Student: How does a binder grip a helical surface where greasy leucine and valine side chains sit right beside charged glutamates? That is the problem on this acyl carrier protein from Actinomycetes.

The target sequence is: MWDAQFEDILRGFLPFIEPDEELGADASLRDLGLDSLGTVELLALLEGTYGVRFVDDALTMETFATPATLWKTLTQMT

The starting nanobody is: QVQLQESGGGLVQAGGSLRLSCAASGTISDLHIMGWYRQAPGKERELVAGIVRSGFTGYADSVKGRFTISRDNAKNTVYLQMNSLKPEDTAVYYCAVWGVDRYNGRRLVLYWGQGTQVTVSS

The predicted pose of the binder on its target:
């Protein structure tokens, strides 16, 4: 499972999640309101926060599909 | 210091195309986003498109499918190809470089261009 910092960052890009709603591992980030501009900014923020760089083949539609796939890809860059 | 210089604006008929360019003088961090904002008369400046150094792009819903952002890292230049232009695209378009503050998640625009007018007549 992901750490608290990751969840705090990610929730900031999900306007349709309620503050007390659980962020499920398989929840659709798109359905929770992540759009393409938000994805660009989320990528930049995660790279800065975790000190990593997402390489080209880590930047796929699957990577940004759910919290679990994003976290898995992020941890592979560390 | 980074300076941003836009070009390519002008007057065009609805349905037409324009290509904006933005050349940056100086070094931009890999952690920053380059892109375009626009401001129509009487409205707030809004984000239109952004691109990171790796080439990943994002667009406002109002322009998705019609606008394409790209960059040439060797020239330190970003382009906005604007197709199928509508009168509501009329605005001053600003090149910008920004990051996201890791403590509060807010945009931090570091550099603005002077702006270039785009006018779409019906």

Tutor: It has to cover the nonpolar patches without leaving charges buried and unpaired. Every structure and binding verdict here is computed, not measured. Numbering runs sequentially along each chain, with no antibody scheme. Each variant carries a mutation in the nanobody and is compared with the incumbent, the best design so far.

Student: What does G50D do, in CDR2?

Tutor: It is predicted to weaken binding. Gly50 only grazes the target's Leu37 and Val40, and with aspartate no reliable binding arrangement emerges. There is probably little room for a side chain against that nonpolar patch.

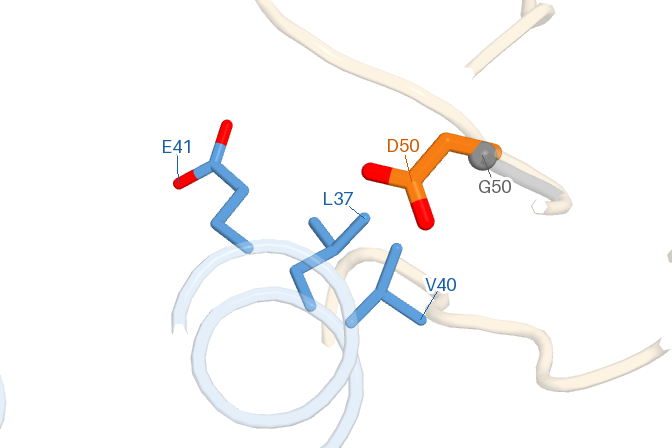
G50D near the target's Leu37, Val40 and Glu41, with the old side chain gray, the new one orange and target residues blue. Throughout, dashed lines are the polar contacts of just the one model drawn; the text follows the consensus of the predictions, so the two can differ.

Student: And L31F, in CDR1?

Tutor: That is expected to enhance affinity greatly, and it becomes the incumbent. Phenylalanine rests against the target's Glu47 and Gly48, just as leucine does. Glycine leaves the helix backbone exposed, and a flat ring plausibly covers that spot more fully.

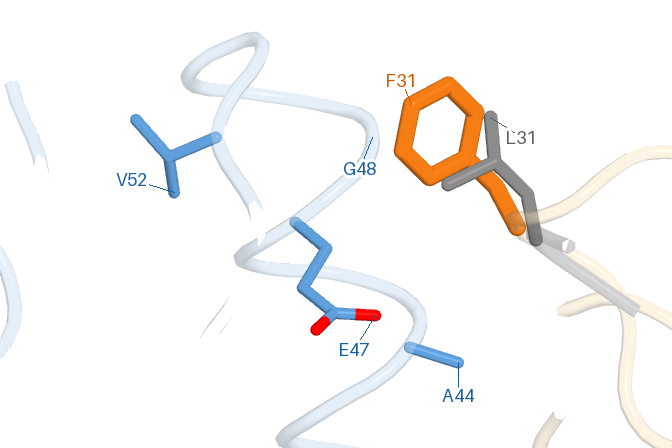
L31F with the target's Ala44, Glu47, Gly48 and Val52.

Student: What about I33K, in the same loop?

Tutor: It is predicted to be very damaging. Ile33 nestles against the target's Val40, Glu41 and Ala44, whereas the lysine variant has no dependable placement. Pairing with Glu41 might look attractive, but the surroundings are largely nonpolar and seem to need isoleucine's shape.

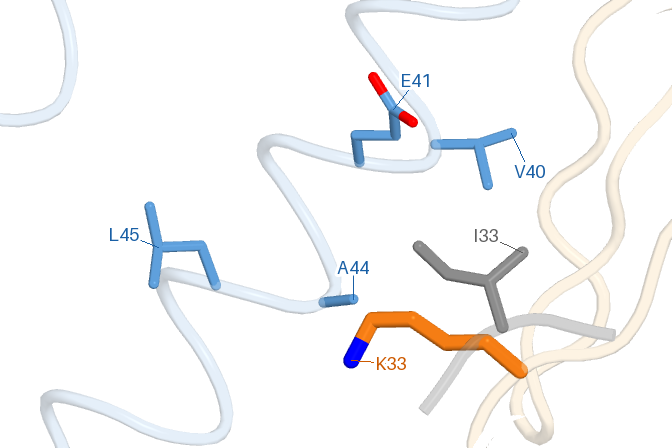
I33K with the target's Val40, Glu41, Ala44 and Leu45.

Student: How does G58K fare, in CDR2?

Tutor: Binding is predicted to weaken sharply. Gly58 brushes the target's Ser36, Leu37 and Val40, and with lysine the complex becomes uncertain. A long, charged side chain probably cannot fit where the chains approach so closely.

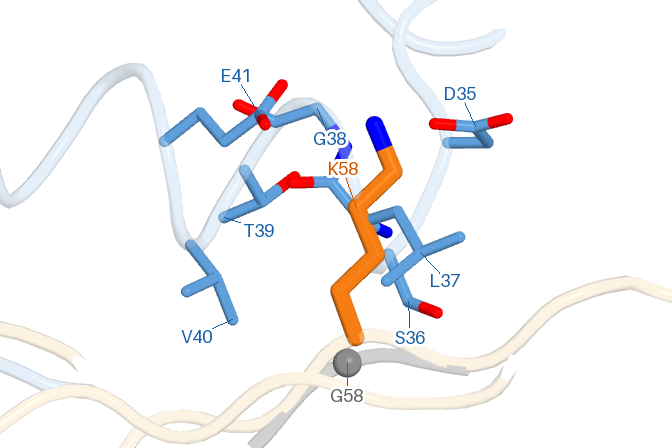
G58K beside the target's stretch from Asp35 to Glu41.

Student: What happens with D30L, in CDR1?

Tutor: It is expected to reduce affinity severely. Asp30 lies against the target's Arg53, a loop residue, and forms a salt bridge with it. Leucine cannot supply the negative charge, which may be why no convincing complex is found.

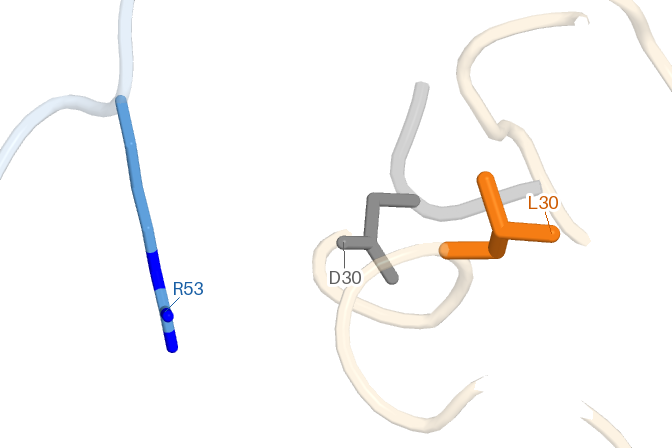
D30L with the target's Arg53.

Student: And Y59S, at the end of CDR2?

Tutor: It is predicted to be tolerated, with no real gain, so the incumbent stays. Both residues hydrogen-bond to the target's Ser36 through their own backbone, a contact that does not require the ring.

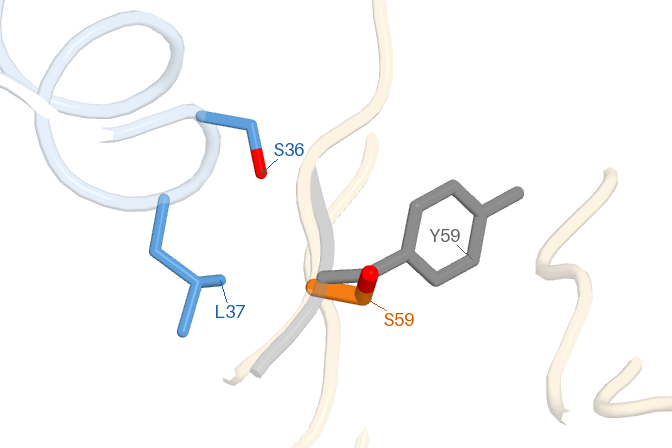
Y59S with the target's Ser36 and Leu37.

Student: What does V100W do, in CDR3?

Tutor: A large drop in affinity is expected. Val100 fits against the target's Glu41 and Leu45, but tryptophan ends up by Gly51, Val52 and Arg53 as the nanobody shifts. The binder's His32 gains a hydrogen bond to the target's Glu47, yet Phe31 loses both its partners and the binder's Asp61 nears the target's like-charged Asp35. The ring is probably too bulky for valine's place.

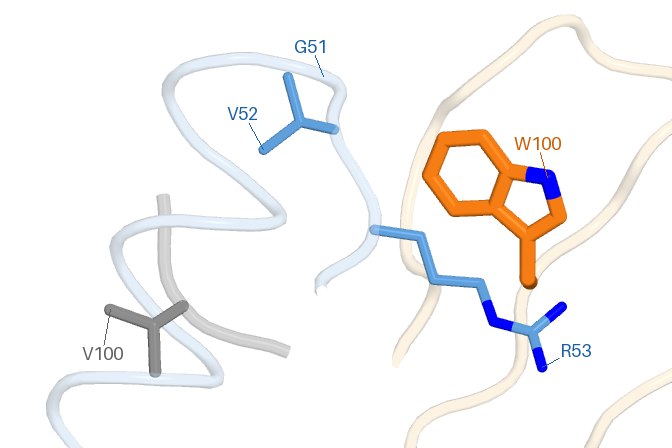
V100W with the target's Gly51, Val52 and Arg53.

Student: How about F56L, in CDR2?

Tutor: It is predicted to strengthen binding, and it joins L31F in the new incumbent. Phe56 touches the target's Thr39, Val40, Leu43 and Leu59; leucine keeps these except Leu59. The contacts alone do not explain the gain, though a smaller hydrophobic group may settle more comfortably against the helix.

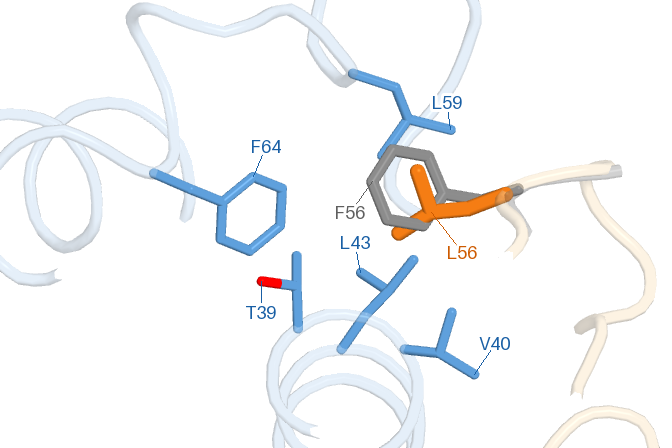
F56L with the target's Thr39, Val40, Leu43, Leu59 and Phe64.

Student: And R102K, in CDR3?

Tutor: Predicted affinity is essentially unchanged, and the incumbent keeps arginine. Arg102 leans on the target's Thr49, while lysine leans on Leu45. Both are long, flexible and positive, and they appear to serve equally well.

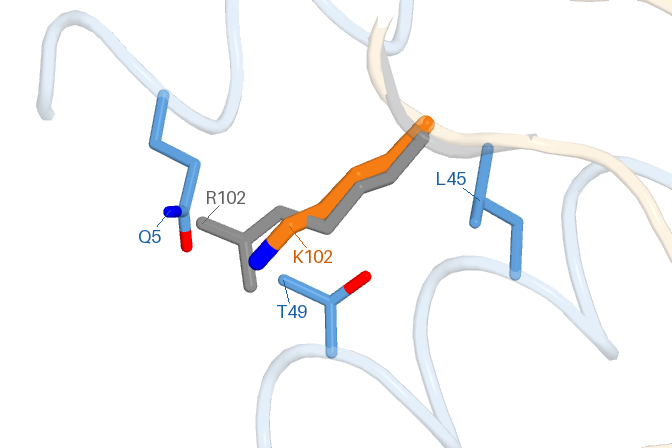
R102K with the target's Gln5, Leu45 and Thr49.

Student: What about W98H, in that same loop?

Tutor: It is predicted to weaken binding greatly. Trp98 donates a hydrogen bond to the target's Glu41, and the histidine variant cannot be placed with confidence. Histidine can donate too, but its smaller ring may lack the reach and bulk needed.

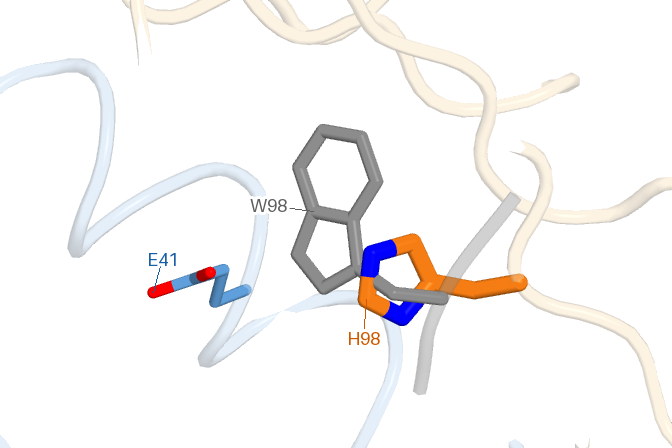
W98H with the target's Glu41.

Student: What comes of N104G, also in CDR3?

Tutor: The mutation is predicted to be highly damaging. Neither residue touches the target consistently, so direct contacts do not explain it. The nanobody nevertheless moves: Phe31 leaves the target's Glu47 and Gly48, and Ile33 trades the target's Val40 for Leu43. Glycine may loosen the loop, but that is conjecture.

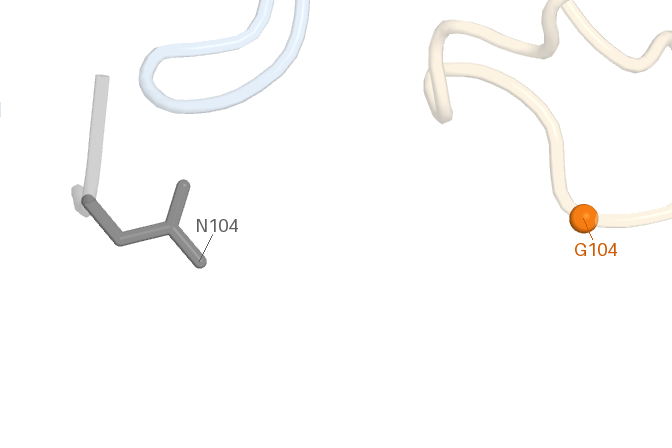
N104G, with no target residue near enough to draw.

Student: What if F31L restores the original CDR1 residue?

Tutor: That is expected to reduce affinity steeply. Phe31 covers the target's Glu47 and Gly48, whereas leucine, now alongside the binder's Leu56, holds no lasting contact. This agrees with the earlier suggestion that the flat ring is the better fit.

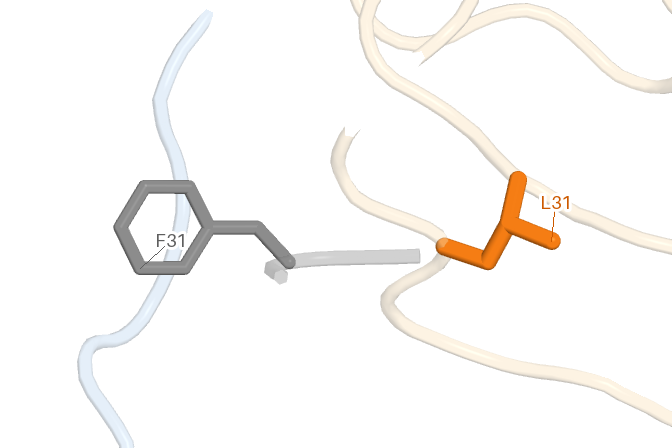
F31L, shown without any target residue in range.

Student: And F31Y?

Tutor: It is predicted to weaken binding drastically. Tyrosine fails to maintain the contacts with the target's Glu47 and Gly48. It differs only by a hydroxyl, which perhaps finds no room or partner there, so an aromatic ring alone seems insufficient.

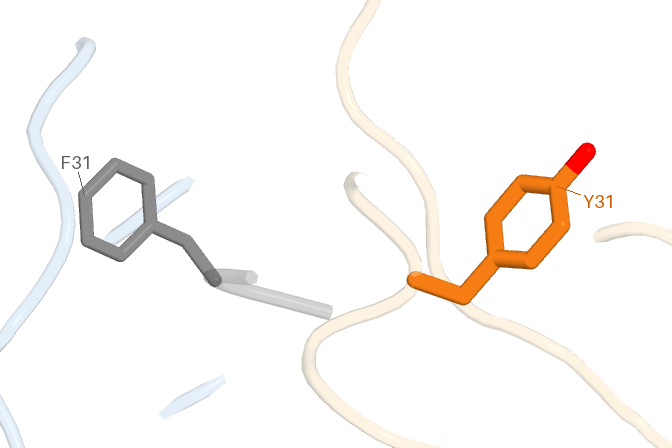
F31Y, with no target residue close enough to appear.

Student: How does G50I fare, in CDR2?

Tutor: A major loss of affinity is predicted. Glycine's light touch on the target's Leu37 and Val40 gives way to a complex with no trustworthy arrangement. Since both a charged and a hydrophobic replacement lose ground, lack of space is the likelier cause.

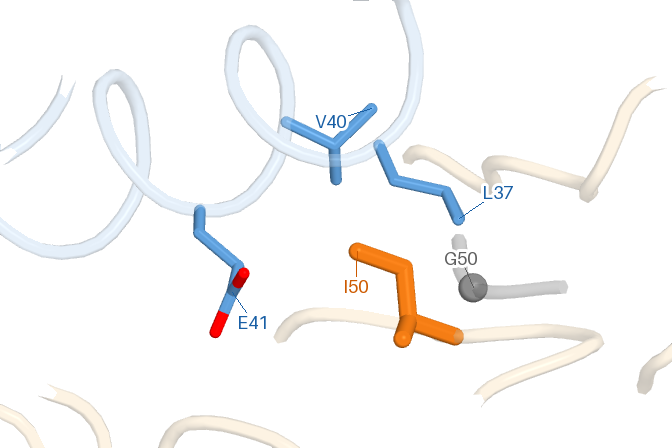
G50I with the target's Leu37, Val40 and Glu41.

Student: What does G58K do now that the incumbent carries Leu56?

Tutor: It is again predicted to be very damaging. Gly58 still skims the target's Ser36, Leu37 and Val40, and lysine again leaves the placement unresolved. Shrinking the nearby binder residue apparently opens no usable space.

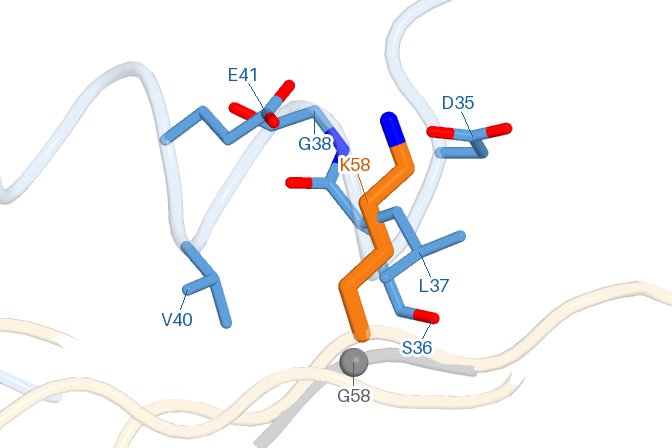
G58K near the target's Asp35, Ser36, Leu37 and Val40.

Student: And W98R, in CDR3?

Tutor: Affinity is expected to fall a long way. Arginine could in principle replace tryptophan's hydrogen bond to the target's Glu41 with a salt bridge, but no credible complex results. Together with histidine, this suggests that the large, rigid ring matters as well as the donor.

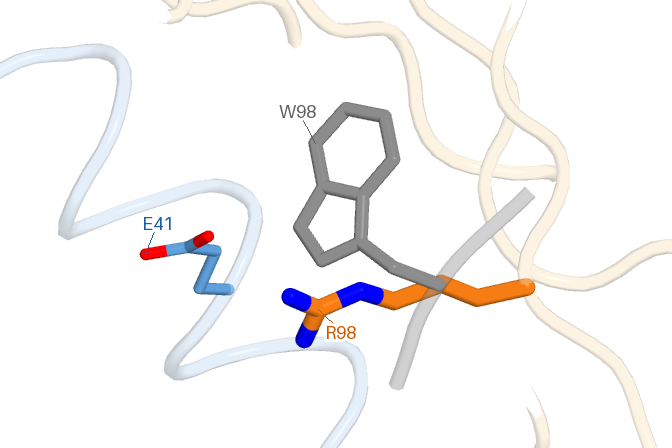
W98R with the target's Glu41.

Student: What about I33L, in CDR1?

Tutor: It is predicted to weaken binding substantially. Leucine retains the target's Val40 and Ala44 but loses Glu41. The binder's Leu56 also slips off the target's Thr39, and its Asp61 approaches the target's Asp35. Leucine is isoleucine's isomer, so where the side chain branches appears to matter.

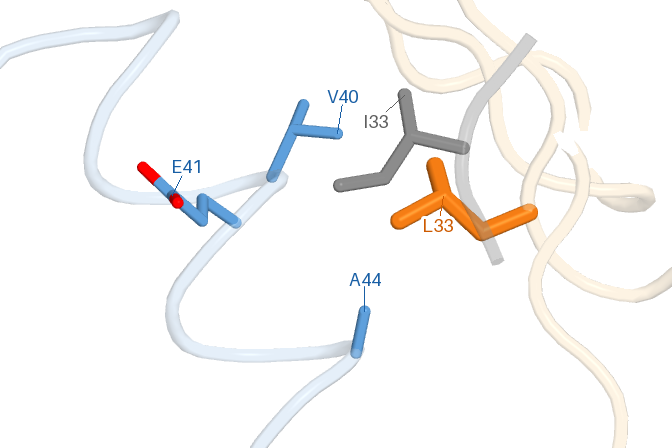
I33L with the target's Val40, Glu41 and Ala44.

Student: What happens with D30N?

Tutor: That is expected to reduce affinity greatly. The salt bridge to the target's Arg53 disappears, and asparagine makes only glancing contact. The nanobody shifts, pulling Phe31 off the target's Glu47 and Gly48 and Ile33 off Val40. Asparagine is close to aspartate in shape, so this and the leucine variant both point to the charge.

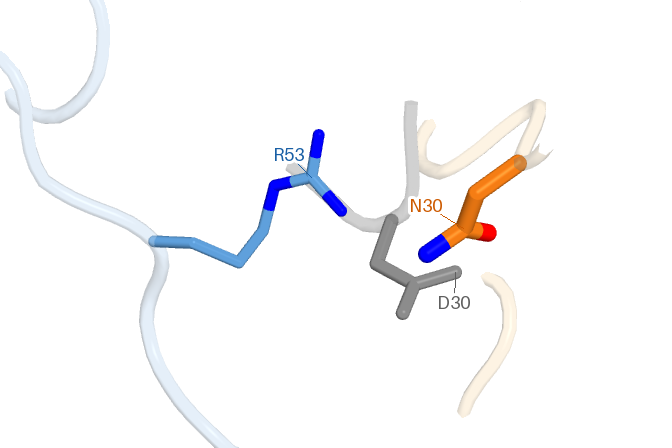
D30N with the target's Arg53.

Student: And Y59M, in CDR2?

Tutor: It is predicted to be neutral, so tyrosine stays. Methionine preserves the backbone hydrogen bond to the target's Ser36, as serine does, suggesting that the side chain contributes little.

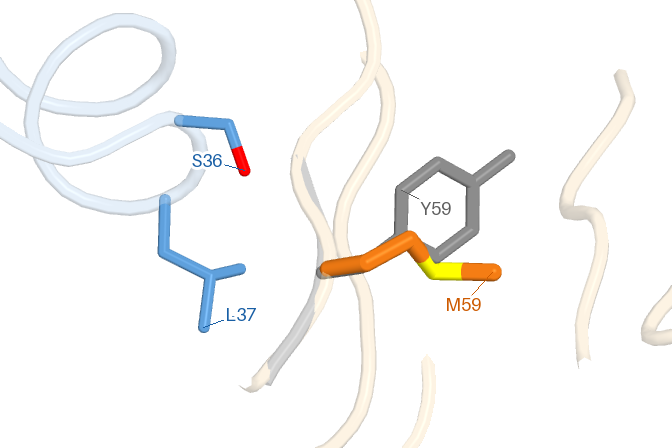
Y59M with the target's Ser36 and Leu37.

Student: Which design comes out best overall?

Tutor: The one carrying L31F and F56L. It is predicted to bind far more strongly than the starting nanobody, although confidence in its modelled interface is only moderate.

Its sequence is: QVQLQESGGGLVQAGGSLRLSCAASGTISDFHIMGWYRQAPGKERELVAGIVRSGLTGYADSVKGRFTISRDNAKNTVYLQMNSLKPEDTAVYYCAVWGVDRYNGRRLVLYWGQGTQVTVSS

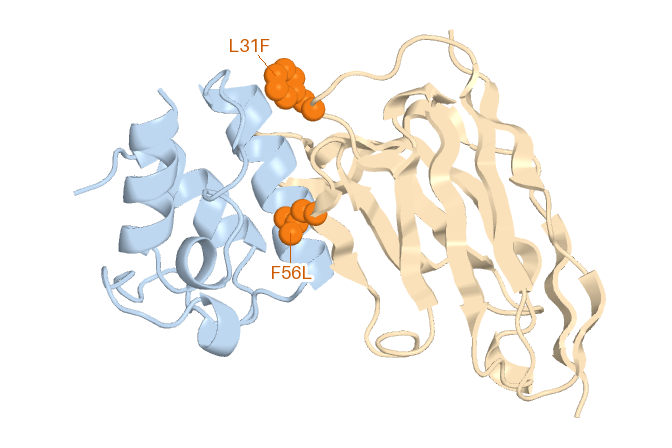
The whole final complex, with the target pale blue, the binder pale orange and the side chains that differ from the start as orange spheres.

Student: So what does this target want from a binder?

Tutor: The predictions favor closely fitted hydrophobic side chains along its helix. These are Phe31 over the target's Glu47 and Gly48, Ile33 against Val40, Glu41 and Ala44, Leu56 against Thr39, Val40 and Leu43, and a compact Val100 beside Glu41 and Leu45.

They also favor partners for the target's charges: a negative Asp30 for Arg53, and the Trp98 hydrogen bond for Glu41. The binder's Arg107 forms a salt bridge with that same glutamate, and its framework Leu47 meets the target's Leu37, though neither is varied here. Binder position 59 accepts tyrosine, serine or methionine, and position 102 takes arginine or lysine.

The predictions argue against crowding the binder's Gly50 and Gly58, neutralizing Asp30, putting a large ring at position 100, or swapping Asn104 for glycine. They also discourage placing a positive charge at position 33 or 98 just because a glutamate is near. Even close substitutes, such as tyrosine for Phe31 or leucine for Ile33, are expected to cost much of the affinity.